The target is the ATP-dependent Clp protease adapter protein ClpS from Cyanophyceae.

Target sequence: MSTSISTIEKPSVSTVRKIAPRYRVLLHNDDFNSMEYVVEALIETVPSLTAPQAIDIMMQTHNTGIGLVIVCEMEHAEFYCEGLKGKGLTSTIEPEE

Starting antibody Fv, numbered sequentially along each chain: VH: EVQLQESGPSLVKPSQTLSLTCSVTGDLSLFFGWSWIRKFPGNKLEYMGYIDFAGETYYHPSLKSRISITRDTSKNQHYLQLSSVTTEDTATYYCANTSKGYWGEGTLVTVSA VL: DIVLTQSPATLSVTPGDSVSLSCRASQSVRNHLHWYQQKSHESPRLLIKYASRRESGIPSRFSGSGSGTDFTLSINSVETEDFGMYFCQQAIGYTSTFGGGTKLEIK

Predicted complex (target, then binder):
Amino acid sequence: MSTSISTIEKPSVSTVRKIAPRYRVLLHNDDFNSMEYVVEALIETVPSLTAPQAIDIMMQTHNTGIGLVIVCEMEHAEFYCEGLKGKGLTSTIEPEE
Amino acid sequence: EVQLQESGPSLVKPSQTLSLTCSVTGDLSLFFGWSWIRKFPGNKLEYMGYIDFAGETYYHPSLKSRISITRDTSKNQHYLQLSSVTTEDTATYYCANTSKGYWGEGTLVTVSA
Amino acid sequence: DIVLTQSPATLSVTPGDSVSLSCRASQSVRNHLHWYQQKSHESPRLLIKYASRRESGIPSRFSGSGSGTDFTLSINSVETEDFGMYFCQQAIGYTSTFGGGTKLEIK
């Protein structure tokens, strides 16, 4: 009869520092949305953006084809991307690295 | 609140250039351009053109050879010039931002000899 | 050019009636369709933007619906102040167009 000596596996405290993965929310140029519509959609969808920031993003998208909206953790990036798509814009997310 | 006001002559002779000024007051931080629109006798609206905050202009194709929209950002003013007018250009002229629903009072311009 | 066809051209109604005004686009404008009211001697008044978003201060009896090519402005229980012209505007890009208008008048 073995006496159960508790071989309690102590939970080892993992000190692995995990930085939450960050994602880029990207806006892609299209032929249907005016500058005013794009700026309005950015401000409504991403409330932390100021008007000057939204204008800069719109201009980058217009001039180069792709604008960087924000870098944030995955849940917010997905929320913003879906919000922009829901307003008829073309948006994607990608890992920052 | 933003306010728009058109000004200019109410009578223009055929073959001359119609010139109007739009003066804008108020907080313009979320306004990215201005349109000129006219209403003909018979209640038909024509979108004439647009100037954005960077100074780029976009004109209705039927007017492209005759229209010029310019601005003076230090005065918060925008200008319409329409050359070679005929009696068919008789209309009430508005400046506006149509996506935000801001319109001037409009100014009637009659083209008559 | 995108042509907007509004129908009917004139709609005669009694206050209290509910009405629908039609705007049909010659090609898709997605949701980039605005509705304006214009009364005599007044500037146009934005009622509905982007097909269905009622502008601030517009009574709830006004509503917009549709997408693509077929759009409707509905007025539930018309009031005497609602009589006048109604225009749709497509706002894709920067060279916009207006419909020919619907006149809403008292029967």

All structures and binding effects described here are predicted by computation, and none has been measured in a laboratory.

Step 1 makes three VH changes: F to L at position 32, F to L at position 53 and S to N at position 99. The result is a better predicted binder and becomes the baseline. In CDR-H1, L32 keeps the ring's contacts with target E36, V39 and I55 and adds M35 and M58, perhaps because a flexible leucine fits more easily between these helices. In CDR-H2, L53 keeps target M59 but leaves M35, while N99 in CDR-H3 lies closer against target E36. Hydrogen bonds rearrange too, and VL Y50 gains one to target E40. No single change can be given the credit.

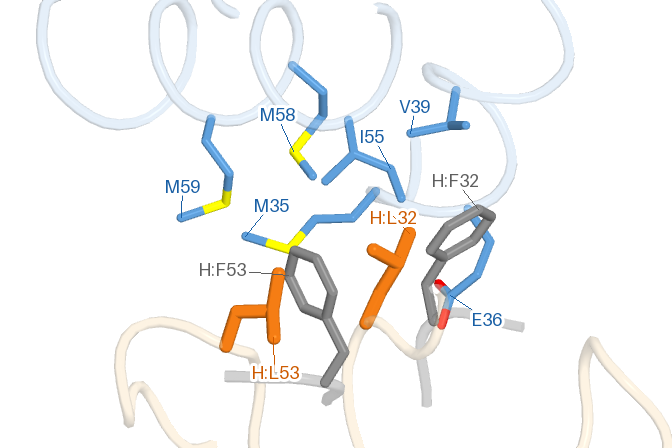
VH F to L at positions 32 and 53 beside target M35, E36, V39, I55, M58 and M59, with old side chains gray, new ones orange and target residues blue. Dashes in these pictures mark polar contacts in a single prediction; the description keeps to bonds found in a majority of the models.

Step 2 changes G to A at VH position 33 and Y to N at VL position 94. It ranks far better, and both changes carry forward. VH A33 rests against target E36, which glycine only grazed, while VL N94 in CDR-L3 keeps tyrosine's contact with target S34. VH L30 now reaches target A51 and VH N97 hydrogen-bonds to target E36, although VH L32 lets go of target M35 and M58. The added methyl may fill a gap or steady CDR-H1.

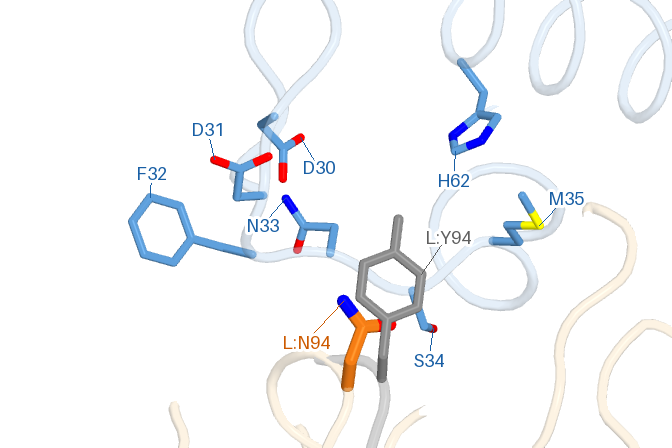
VL Y to N at position 94, near target F32, N33, S34 and M35.

Step 3 changes S to I at VH position 29 and N to K at VH position 99, a pair expected to reduce affinity. VH I29 meets target P52 where serine brushed I55. VH K99 stays against target E36, but its hydrogen bond goes to target S34 instead of E40. Placing a positive charge near acidic residues does not guarantee a salt bridge. The baseline stands.

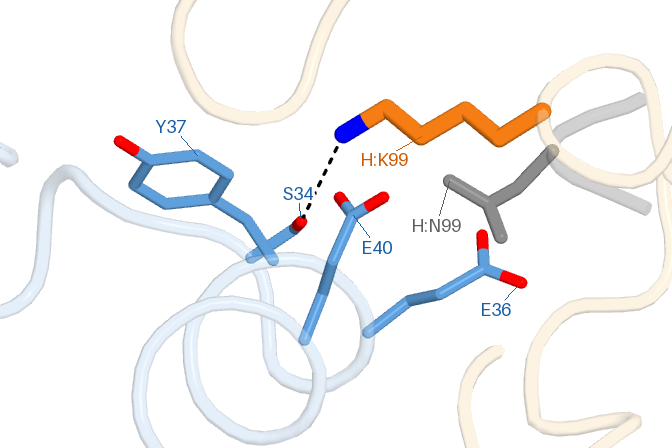
VH N to K at position 99, with target S34, E36, Y37 and E40.

Step 4 tries S to Y at VH position 29 with N to L at VL position 94. This is a far poorer predicted binder and is dropped. The tyrosine finds no lasting partner, and neighbouring VH L30 loses target A51. VL L94 only skims the target's D31 to S34 loop, where asparagine sat against S34. A hydrophobic side chain may be a poor match for that largely polar spot.

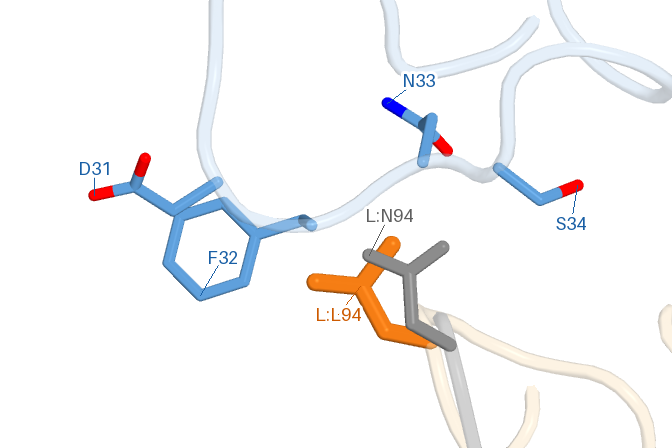
VL N to L at position 94, beside target D31, F32, N33 and S34.

Step 5 combines L to T at VH position 53, A to H at VH position 54 and G to F at VL position 93. It ranks far worse, so none is kept. VH H54 trades target H62 for M59 and a hydrogen bond to N63, and VL F93 engages target D31 and F32. However, the shorter, more polar VH T53 nearly loses target M59, VH L32 loses target V39, and VH N99 no longer bonds to target E40. These losses may outweigh the additions.

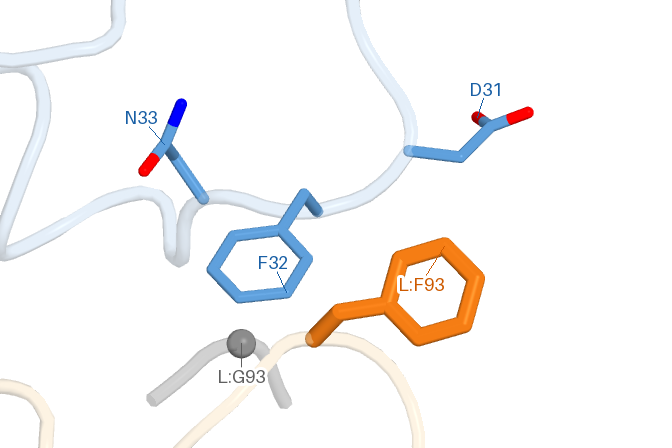
VL G to F at position 93, with target D31, F32 and N33.

Step 6 changes L to F at VH position 30 and N to S at VL position 94. The design is predicted to bind more weakly and is set aside. VH F30 touches target A51 just as leucine did, so the ring adds no partner. VL S94 gives up target S34 and merely brushes F32, suggesting that serine is too short to replace asparagine.

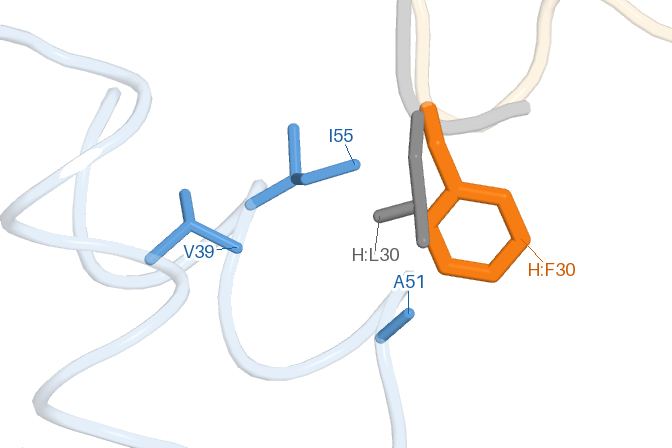
VH L to F at position 30, near target V39, A51 and I55.

Step 7 changes A to V at VL position 91 and I to V at VL position 92. Together they are expected to enhance affinity, and they enter the baseline. Neither old residue had a persistent target contact in the previous baseline. Now VL V91 lightly touches target S34 and VL V92 settles against target F32. In CDR-L1, R30 and H32 also close on that ring, and H32 hydrogen-bonds to target N33. The valines plausibly let both VL loops fit more snugly around the aromatic side chain.

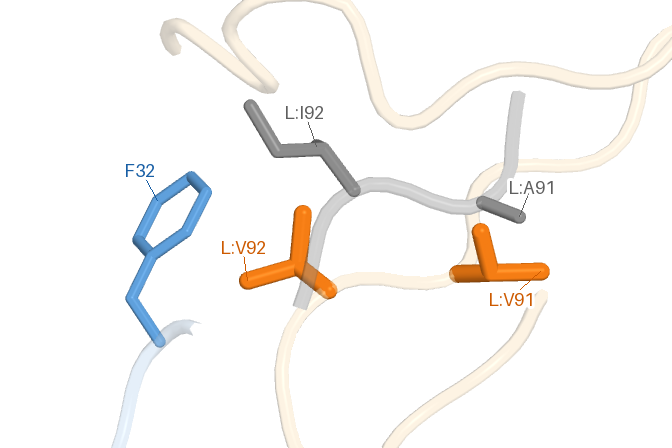
VL A to V at position 91 and I to V at position 92, with target F32.

Step 8 pairs L to I at VH position 53 with Y to S at VL position 50. It ranks worse, leaving the baseline in place. VH I53 preserves the contact with target M59. In CDR-L2, however, S50 scarcely reaches target Y37 and loses the hydrogen bond to target E40, which makes the missing tyrosine the likelier cause.

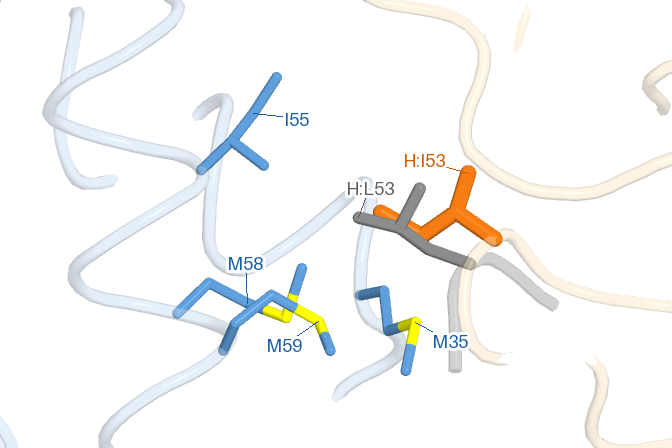
VH L to I at position 53, among target M35, I55, M58 and M59.

Step 9 changes N to G at VH position 99 and Y to F at VL position 50. The design is predicted to bind far more weakly and is discarded. VL F50 still lies against target Y37 but has no hydroxyl, and VH G99 hardly meets target E36. Both positions lose their hydrogen bonds to target E40, and a new salt bridge from VL R53 to that glutamate apparently cannot compensate.

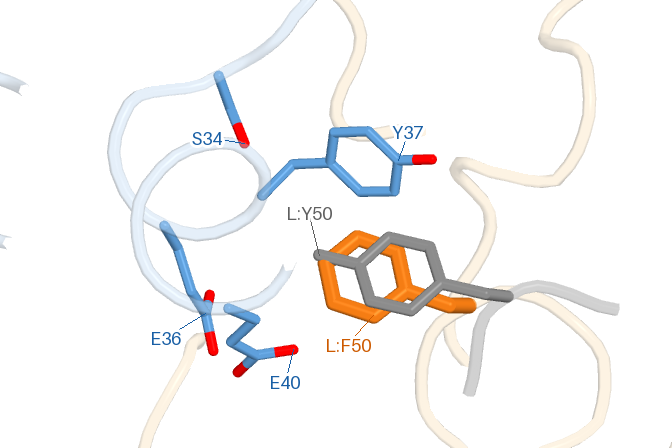
VL Y to F at position 50, with target Y37 and E40.

Step 10 changes N to L at VL position 31 and G to E at VL position 93, giving a poorer predicted binder that is not kept. VL L31 loses a faint contact with target Y37. VL E93 retains glycine's backbone hydrogen bond to target F32 and spreads along target D31 to S34. The cost may come from placing an acid beside target D31, or from VL Y50 losing its bond to target E40.

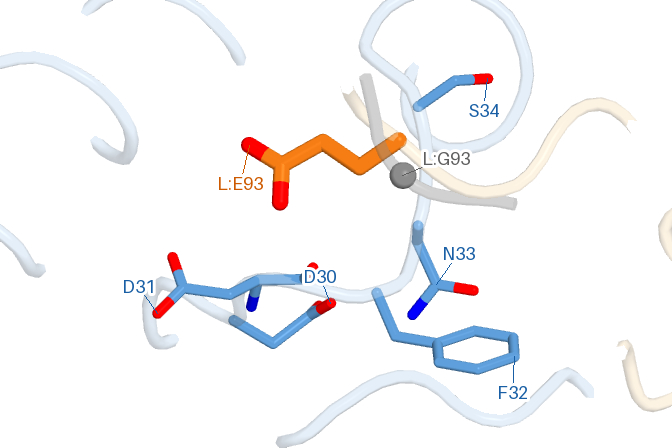
VL G to E at position 93, along target D30 to S34.

Step 11 changes L to G at VH position 30, D to G at VH position 52 and Y to L at VL position 50. It ranks far worse, and the baseline holds. The glycines abandon target A51 and M35 respectively, while VL L50 touches target Y37 without bonding to E40. The antibody shifts on the target, also breaking the salt bridge from VL R53 to target E44. Several supports seem to have gone at once.

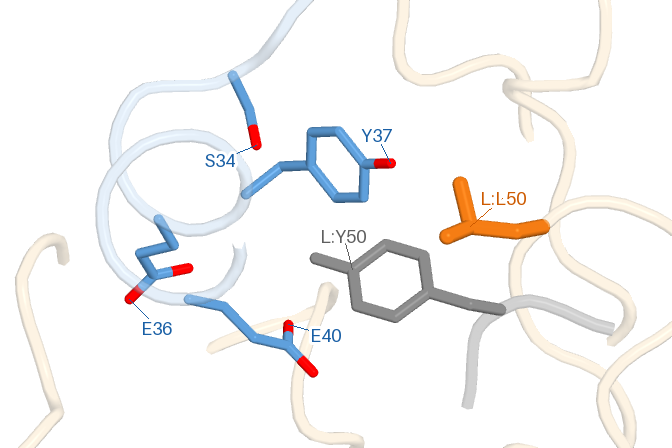
VL Y to L at position 50, near target Y37 and E40.

Step 12 tries L to Y at VH position 32 and S to K at VL position 28. This is expected to reduce affinity sharply, and neither change survives. VL position 28 only grazes target F32 either way. VH Y32 keeps leucine's partners, adds target M35 and M58, and hydrogen-bonds to the backbone of target M35 and E36. Those gains do not explain the outcome. The ring may crowd the site, and VL Y50 does lose its bond to target E40.

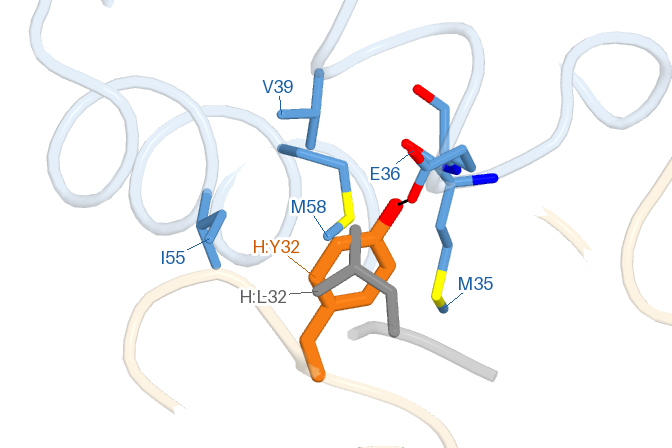
VH L to Y at position 32, among target M35, E36, V39, I55 and M58.

Step 13 combines S to T at VH position 29, V to A at VL position 29 and Y to F at VL position 50. It ranks worse and is dropped. The threonine and alanine remain marginal to the interface. VL F50 again keeps target Y37 but loses the bond to E40. VH N99 is present this time, which may explain why the decline is smaller than in step 9.

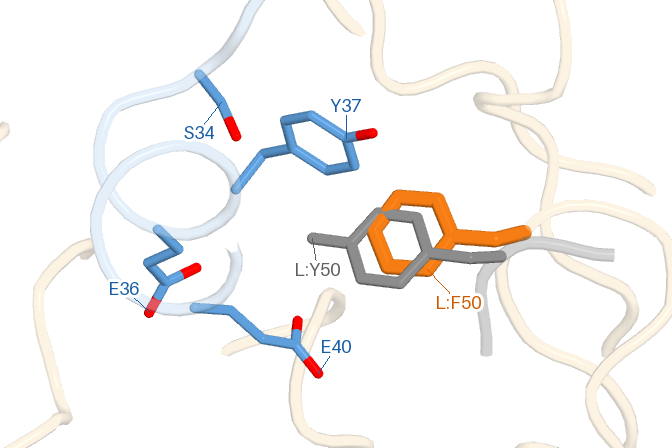
VL Y to F at position 50, beside target S34, E36, Y37 and E40.

Step 14 changes L to E at VH position 32 and D to V at VH position 52. A far poorer predicted binder results, so the baseline stays. VH V52 maintains aspartate's contact with target M35. VH E32, though, gives up the hydrophobic contacts with target V39 and I55 and brings a negative charge close to target E36. Repulsion and lost packing are the probable costs.

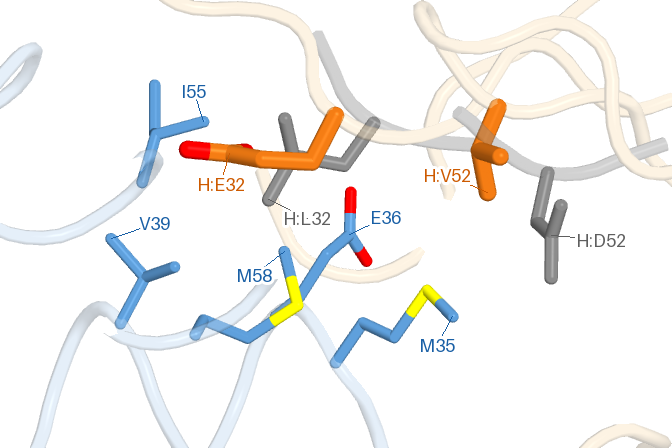
VH L to E at position 32 and D to V at position 52, with target M35, E36, V39 and I55.

Step 15 changes D to N at VH position 52, R to K at VL position 30 and G to Y at VL position 93. It ranks about the same, and the baseline is retained. VH N52 still meets target M35, and VL K30 still meets target F32, as suits conservative replacements. VL Y93 keeps the backbone bond to target F32 and also leans against that residue, with no evident net benefit.

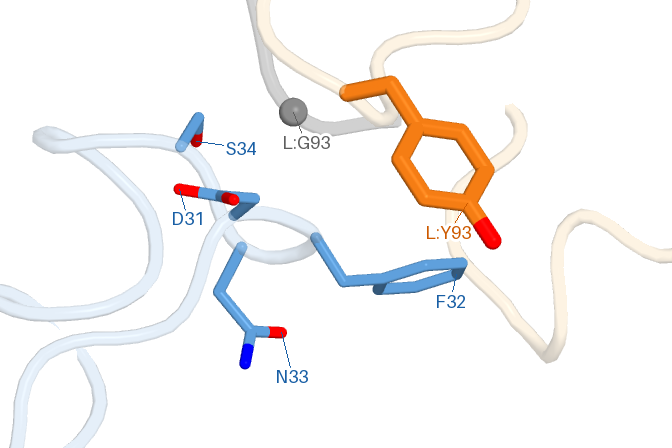
VL G to Y at position 93, beside target D31, F32, N33 and S34.

The best design is the baseline from step 7, a far better predicted binder than the start. It accumulates the changes from steps 1, 2 and 7: VH L32, A33, L53 and N99, and VL V91, V92 and N94.

Final design: VH: EVQLQESGPSLVKPSQTLSLTCSVTGDLSLFLAWSWIRKFPGNKLEYMGYIDLAGETYYHPSLKSRISITRDTSKNQHYLQLSSVTTEDTATYYCANTNKGYWGEGTLVTVSA VL: DIVLTQSPATLSVTPGDSVSLSCRASQSVRNHLHWYQQKSHESPRLLIKYASRRESGIPSRFSGSGSGTDFTLSINSVETEDFGMYFCQQVVGNTSTFGGGTKLEIK

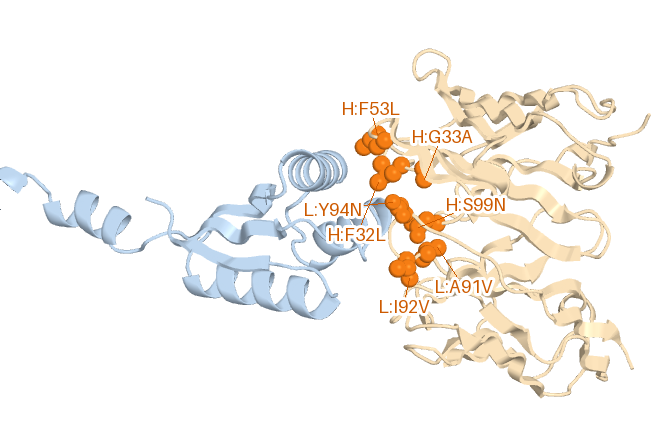
The whole final complex, with the target pale blue, the binder pale orange and side chains that differ from the start as orange spheres.

Because every step bundles changes, the preferences at single positions are inferences. On the target's helices, the predictions favor medium-sized aliphatic side chains: VH L30 at target A51, VH L32 at target E36, V39 and I55, and VH L53 at target M59, with a small alanine at VH position 33. The target's acidic patch calls for hydrogen-bond donors and well-placed positive charges, with VH N99, VL Y50 and VL K49 at target E40, and VL R53 at target E44. VL Y50 has the most consistent support, since its ring covers target Y37 and every step that loses its hydrogen bond ranks worse.

Around target F32, the predictions favor a close enclosure by VL R30, H32 and V92, a backbone bond from VL position 93, and asparagine nearby at VL position 94. VH position 52 appears to accept aspartate or asparagine against target M35. The predictions argue against an acid or a bulky ring at VH position 32, against cutting contact residues down to glycine, and against adding contacts at the expense of the hydrogen bonds to target E40.